The target was dihydroneopterin aldolase from Betaproteobacteria, an enzyme of folate biosynthesis.

Target sequence: MRTILLERLRVQASVGILEHELKSRQPLLVSIVAELPDAPLLPAADDVEHVLDYRVLRAIALDEVTRGHVNMLETLAGRIAQRLLEHDGVAAVRVRVDKPNIFPDCDAVGIEVAQRK

The starting design, a helical minibinder of 86 residues: GSDNPLVKLILRKSRNNIRWYLENGDPNEEESQAEYIRALFAEWLELYGGPGSKLLSEEDQAYLRQRFDEAMAEFEREMAAKKAAQ

This is the structural model for those sequences.
Amino acid sequence: MRTILLERLRVQASVGILEHELKSRQPLLVSIVAELPDAPLLPAADDVEHVLDYRVLRAIALDEVTRGHVNMLETLAGRIAQRLLEHDGVAAVRVRVDKPNIFPDCDAVGIEVAQRK
Amino acid sequence: GSDNPLVKLILRKSRNNIRWYLENGDPNEEESQAEYIRALFAEWLELYGGPGSKLLSEEDQAYLRQRFDEAMAEFEREMAAKKAAQ
Repeated sequence: MRTILLERLRVQASVGILEHELKSRQPLLVSIVAELPDAPLLPAADDVEHVLDYRVLRAIALDEVTRGHVNMLETLAGRIAQRLLEHDGVAAVRVRVDKPNIFPDCDAVGIEVAQRK
Repeated sequence: GSDNPLVKLILRKSRNNIRWYLENGDPNEEESQAEYIRALFAEWLELYGGPGSKLLSEEDQAYLRQRFDEAMAEFEREMAAKKAAQ
């Protein structure tokens, strides 16, 4: 069992339904947890060929964020989760997307989607 | 300043939001970025100082508007300088 993660990736995203959200990108935080249940405690060798490169989490997140405007955070998070589940060895994902600047009296508002193969 | 802790929270969040755009925003999109920043600030004043809330006095709102206008003038100058340097 191994879990790989991306924590609070800072991006500028075109997301939301409000007029000012449709006209401007805004700060967004993307967090991912991916479960690899068949991964051994120790890799068979100490090299990248025996682990899933965690940089794939960031690459997929950036690709989906930059694809174009998305109305709902749920749609963006769902697309990221769907692509992560296409990877061999990934059996489950949790993807959280937060807007950090919406209210002055909290750190963020957002959603989290979770899916198992 | 104001003794209302909400005034301090709003100023801090506004400053942090502006700094994010100065550090990560596209200078060629300054007008839409400024519109977004202003829209959030206006929503915060309505949320806390509007008819349904009254957590911000008229004096607090006037103070916040003055400090926000000063910060936005600085933001616009810095984005213009970055655009000119491209």

The site lay mainly on two stretches of the target. One ran from a helix carrying H20 and K23, through a short loop, into a strand at Q26 and P27. The other was the loop from P100 to D107, where the hydrophobic I102, F103 and P104 sat between the polar N101 and D105. The binder met both with its first two helices. All structures and changes in binding described here were predicted by computer, and none was observed experimentally.

## Variant 1: W20->V

W20, in the binder's first helix, lay against target R10 and P27. With valine there, the design was expected to bind about as well as the start, which remained the running best. Valine kept P27 and lost R10, while binder L9 gained contact with target P104 and D105. The large indole apparently added little in this setting, or the new L9 contacts made up for it.

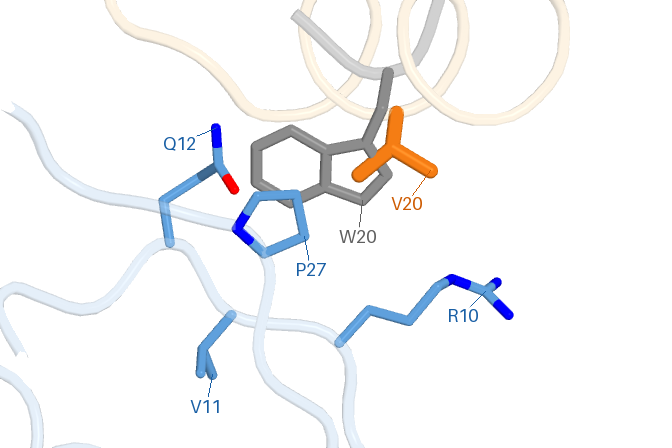
W20->V beside target R10, V11, Q12 and P27, with the old side chain in gray, the new one in orange and target residues in blue. The close-ups each come from a single predicted structure, whose polar contacts are dashed; a bond that most other predictions lack is treated as absent in the text.

## Variant 2: I10->L

Binder I10, earlier in the same helix, rested on target P104. Its isomer leucine was expected to give a weaker binder and was not kept. The complex could not be modelled reliably, so the new contacts were unknown. Since the two side chains are similarly hydrophobic, shape was the likely issue: isoleucine branches nearer the backbone and may have fitted the proline ring better.

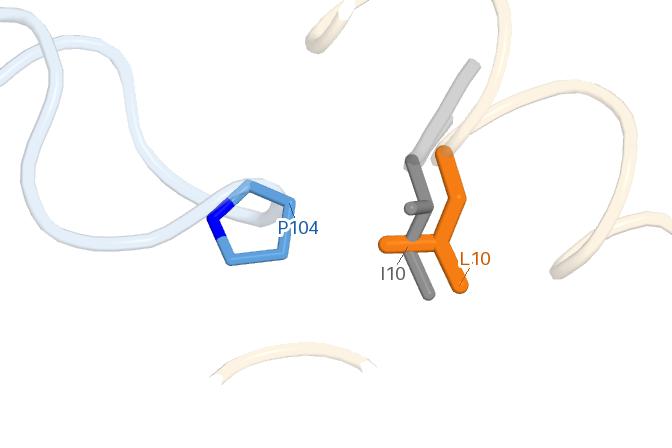
I10->L with target P104.

## Variant 3: Y36->G

In the second helix, binder Y36 touched target H20, E21 and Q26 and made a hydrogen bond to Q26. The glycine variant was expected to be a weaker binder than the start. It had no dependable placement on the target. Glycine removes the whole side chain and tends to destabilize a helix, and either effect could have contributed.

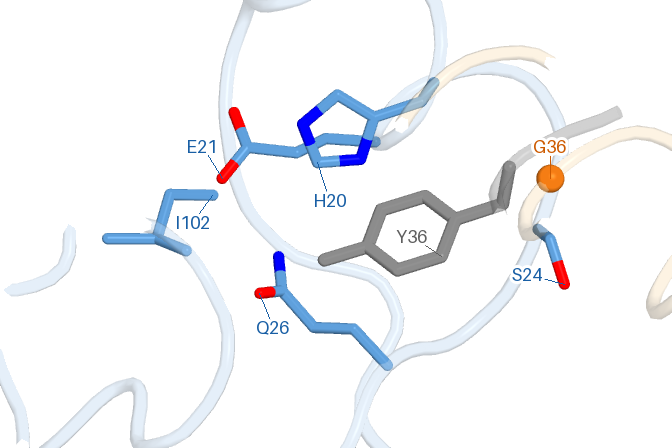
Y36->G among target H20, E21, S24, Q26 and I102.

## Variant 4: W44->S/Y48->H

Two aromatic residues of the binder's second helix changed together, both of which had touched target P104. W44 also lay against target I102 and hydrogen-bonded to its backbone, while Y48 hydrogen-bonded to target D105. A much weaker binder was expected, and its position on the target was uncertain. The smaller, more polar pair probably covered the loop poorly, though this variant could not apportion the loss between them.

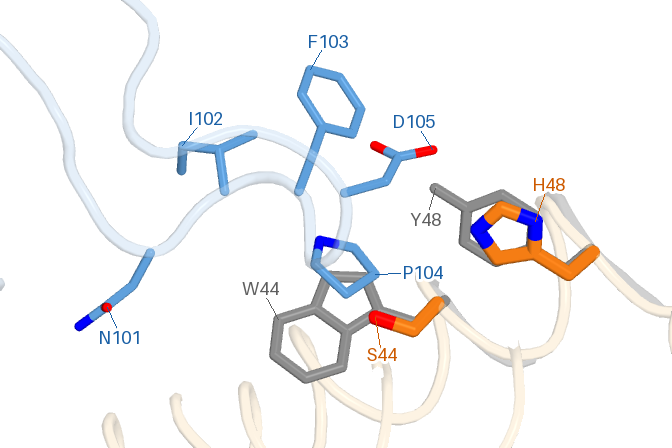
W44->S/Y48->H, laid onto the earlier design's pose, with target N101, I102, F103, P104 and D105.

## Variant 5: Y36->T

Threonine replaced the binder tyrosine that spanned target H20, E21 and Q26. Like glycine, it was expected to make the design a weaker binder, and no clear binding geometry emerged. A small side chain with a hydroxyl was therefore no substitute, which suggested that the ring's reach and broad surface mattered.

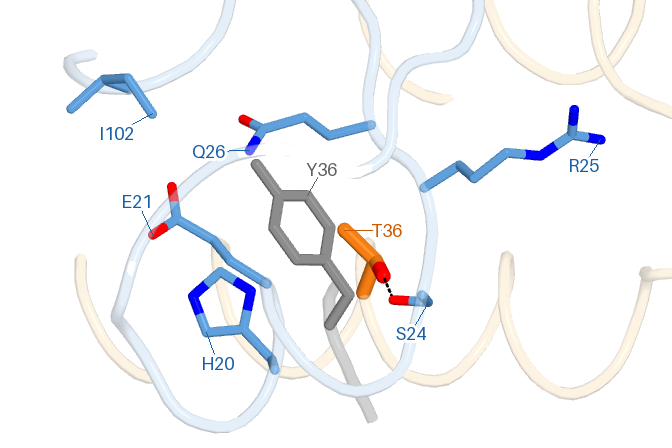
Y36->T with target H20, E21, S24, R25, Q26 and I102.

## Variant 6: I10->K

This change put lysine where binder I10 had met target P104. The result was expected to be a far weaker binder, leaving the start as the running best. No trustworthy contacts could be read from the model. The penalty exceeded that of leucine, plausibly because lysine both lost the branched shape and brought a charge to a nonpolar contact.

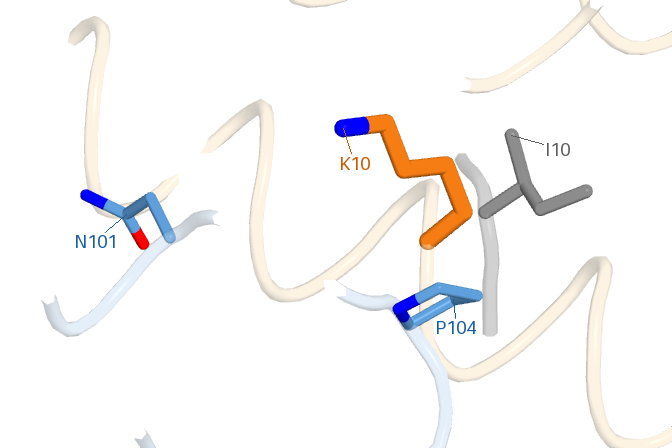
I10->K near target N101 and P104.

## Variant 7: L6->M/R67->E

Neither L6 in the binder's first helix nor R67 in its third had any persistent contact with the target. Together, the changes were expected to yield a stronger binder, and both were carried forward in the new running best. M6 grazed target D105, binder L9 settled against the same aspartate, and E67 made no lasting contact. Better packing at the interface edge or the more negative overall charge might have helped, but the contacts explained little, and neither change was tried alone.

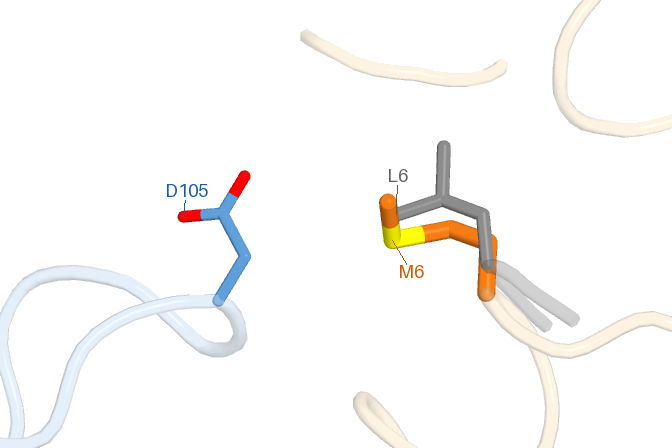
L6->M beside target D105.

## Variant 8: W44->V

On the new running best, valine replaced binder W44, which had covered target I102 and P104 and hydrogen-bonded to the I102 backbone. This single change was expected to make a much weaker binder and was dropped. The model found no convincing arrangement of the complex. Valine is nonpolar but short and has no side-chain donor, so hydrophobicity alone seemed insufficient here.

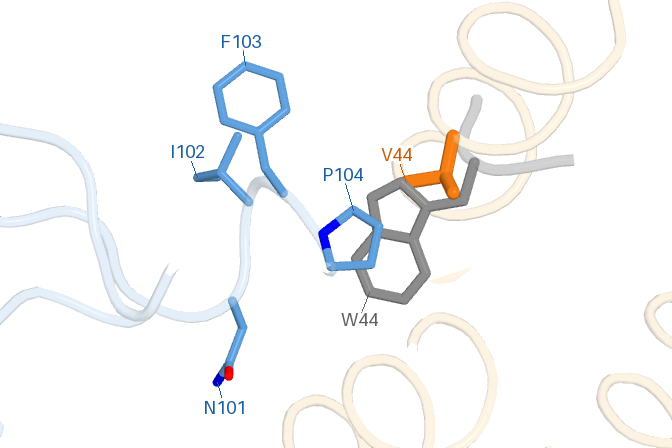
W44->V with target N101, I102, F103 and P104.

## Variant 9: W44->E

The same binder tryptophan, seated on target I102 and P104, became glutamate. Again the variant was expected to be a far weaker binder, with its docking left unresolved. A carboxylate cannot donate a hydrogen bond to a backbone carbonyl and is costly to bury. Taken with valine, this pointed to a need for the indole's broad face, its NH, or both.

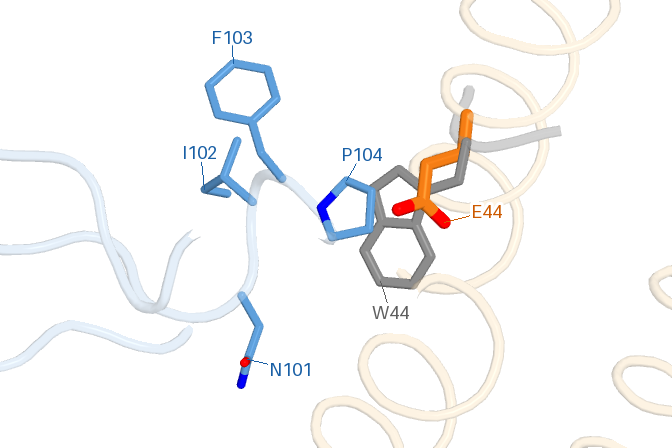
W44->E with target N101, I102, F103 and P104.

## Variant 10: Y21->L

Binder Y21, in the first helix, hydrogen-bonded to the backbone of target R25 and leaned on P27. The leucine variant was expected to be a comparable binder, so the running best stood. L21 only brushed target Q12 and P27. Elsewhere, binder S32 gained a backbone hydrogen bond to target S24, and binder Y36 picked up target P27 while losing its hydrogen bond to Q26. These gains and losses may have roughly cancelled.

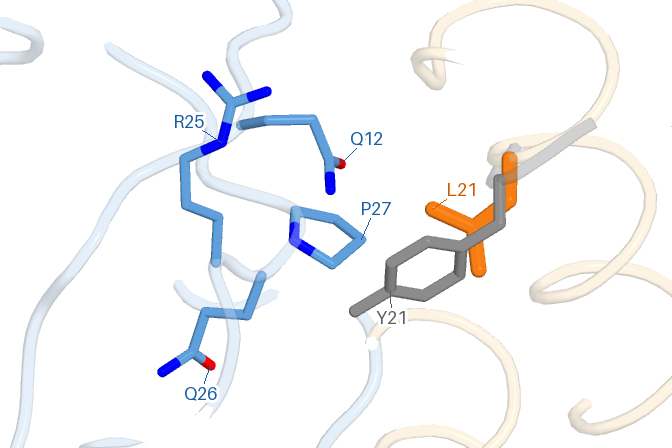
Y21->L near target Q12, R25, Q26 and P27.

## Variant 11: E29->Y

E29, in the loop between the binder's first two helices, formed a salt bridge with target R25. A weaker binder was expected with tyrosine, and glutamate stayed. Y29 found no stable partner on the target, so the likely cost was giving up a favorable charge for nothing in return.

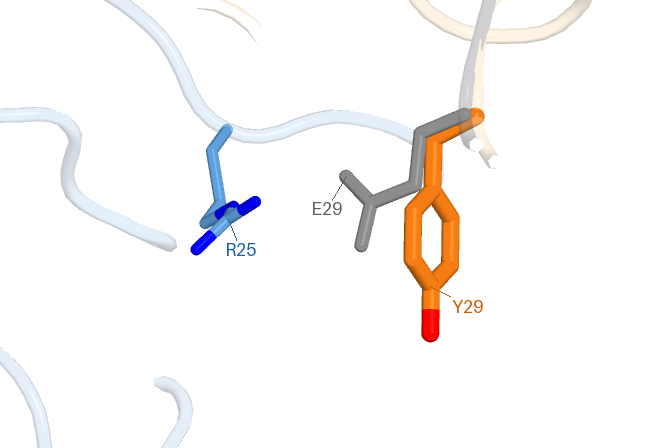
E29->Y with target R25.

## Variant 12: Y36->M/L40->F

In the running best, binder Y36 contacted target H20 and Q26, with a hydrogen bond to the latter, and binder L40, a turn further on, touched target N101. The double variant was expected to be a weaker binder and was set aside. Its binding mode was too uncertain to interpret. Methionine lacks tyrosine's ring and hydroxyl, consistent with the earlier losses at that position, but crowding by phenylalanine could also have been responsible.

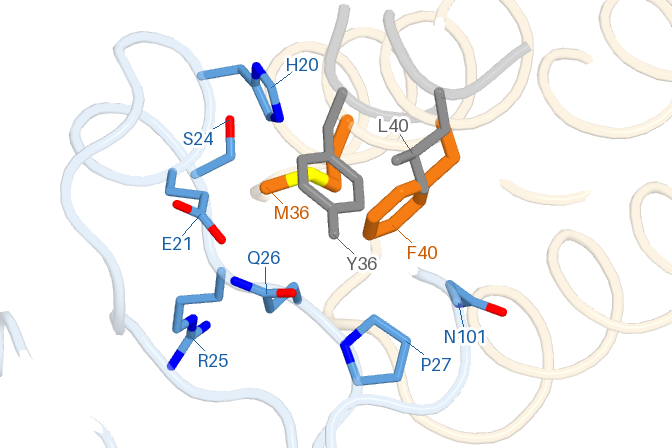
Y36->M/L40->F with target H20, E21, S24, R25, Q26, P27 and N101.

## Variant 13: S32->N

Binder S32, near the start of the second helix, made only glancing contact with target K23 and S24. With asparagine the design was expected to be a stronger binder, and it became the running best. N32 lay against target K23, and binder N24 gained both packing and a backbone hydrogen bond with target Q12. The longer polar side chain may have helped seat this end of the binder. The salt bridge from binder E29 to target R25 disappeared, so that pairing seemed dispensable when other contacts formed.

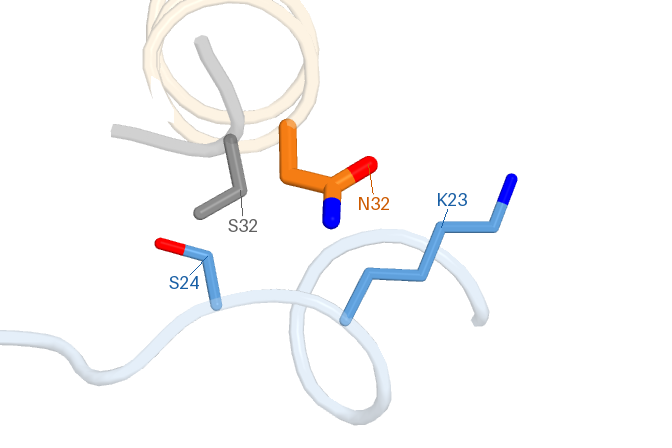
S32->N beside target K23 and S24.

## Variant 14: Q33->H

The neighboring binder residue, Q33, just reached target S24. Histidine was expected to give a stronger binder again, and it joined the running best. H33 hydrogen-bonded to target S24, and binder Y21 gained a hydrogen bond to the same serine. The ring, less flexible than glutamine, probably held a polar atom where the serine could use it.

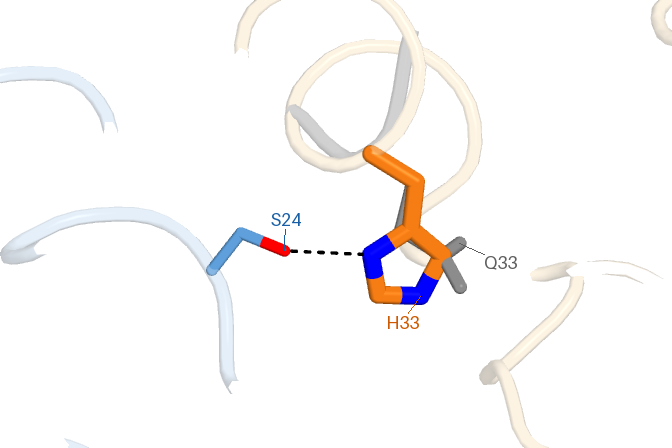
Q33->H with target S24.

## Variant 15: N28->D

Binder N28 sat in the loop after the first helix, without sustained target contact. Aspartate left the expected binding essentially unchanged and was not adopted. D28 did not engage the target either, which probably explained why the added charge mattered so little.

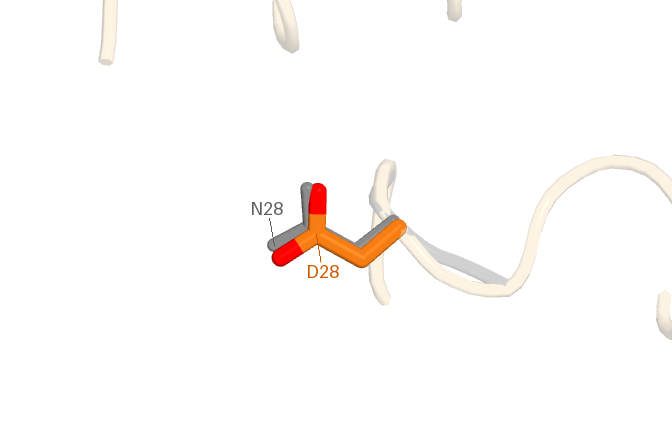
N28->D, with no target residue close enough to be drawn.

## Variant 16: W20->T

In this running best, binder W20 lay across target Q12, Q26 and P27. The threonine variant was expected to be a weaker binder, and tryptophan was retained. T20 only skimmed Q12 and P27, and the hydrogen bonds from binder Y21 to target S24 and from binder N24 to target Q12 were lost. Binder K13, Y21 and Y36 gained contacts with target C106, P27 and E21, respectively, evidently without compensating.

The similarly sized valine had been tolerated in the starting design, which lacked those two hydrogen bonds. W20 may have become more useful once it supported them, although threonine's greater polarity could also explain the difference.

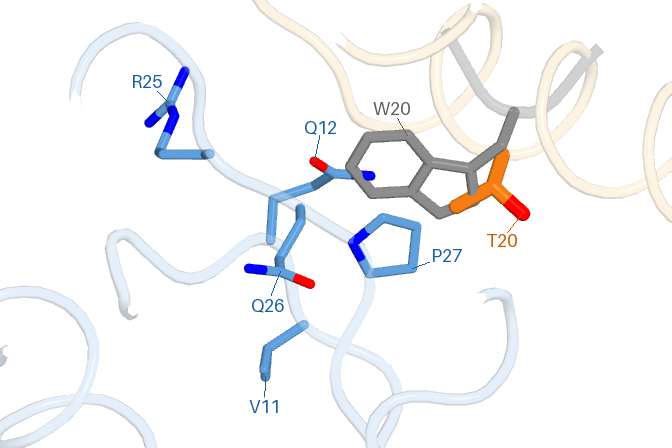
W20->T with target V11, Q12, R25, Q26 and P27.

## The overall best design

Variant 14 was the best overall. It carried L6->M/S32->N/Q33->H/R67->E and was expected to be a much stronger binder than the start, with a confidently modelled interface.

Final sequence: GSDNPMVKLILRKSRNNIRWYLENGDPNEEENHAEYIRALFAEWLELYGGPGSKLLSEEDQAYLRQEFDEAMAEFEREMAAKKAAQ

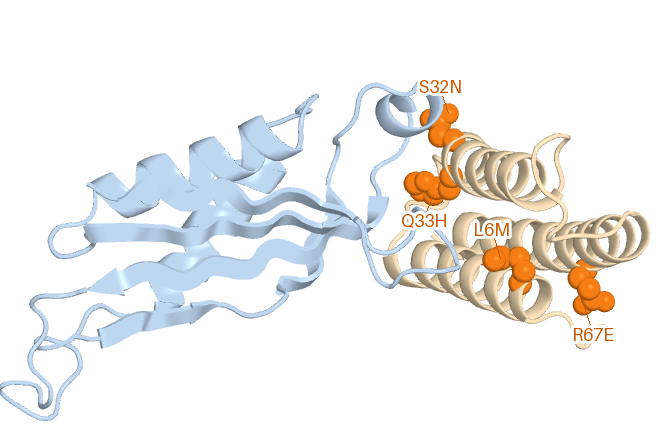
The whole final complex, with the target in pale blue, the binder in pale orange and the side chains that differ from the start as orange spheres.

## What this target wants from a binder

At the target loop around P104, the predictions favored closely fitted nonpolar and aromatic side chains. The clearest cases were isoleucine at binder position 10 and tryptophan at 44, which combined packing with a hydrogen bond to the target I102 backbone. Binder L9, L47 and Y48 extended that cover, while binder K13 and N17 hydrogen-bonded to the target P100 backbone and N101, respectively, though none of these was changed alone.

Along target H20 to P27, the predictions favored aromatic packing bordered by polar contacts. That meant tyrosine at binder position 36 and, in the later design, tryptophan at 20. It also meant asparagine at 32, which in the final model hydrogen-bonded to the target K23 backbone, and histidine at 33 to engage target S24. Binder positions 21 and 28 tolerated the one alternative tried at each, and binder M6 and E67 were favored as a pair.

On the binder, the predictions argued against lysine or even leucine at 10, a small or acidic residue at 44, a small residue at 36, threonine at 20, and trading the glutamate at 29 for an aromatic ring with no partner on the target.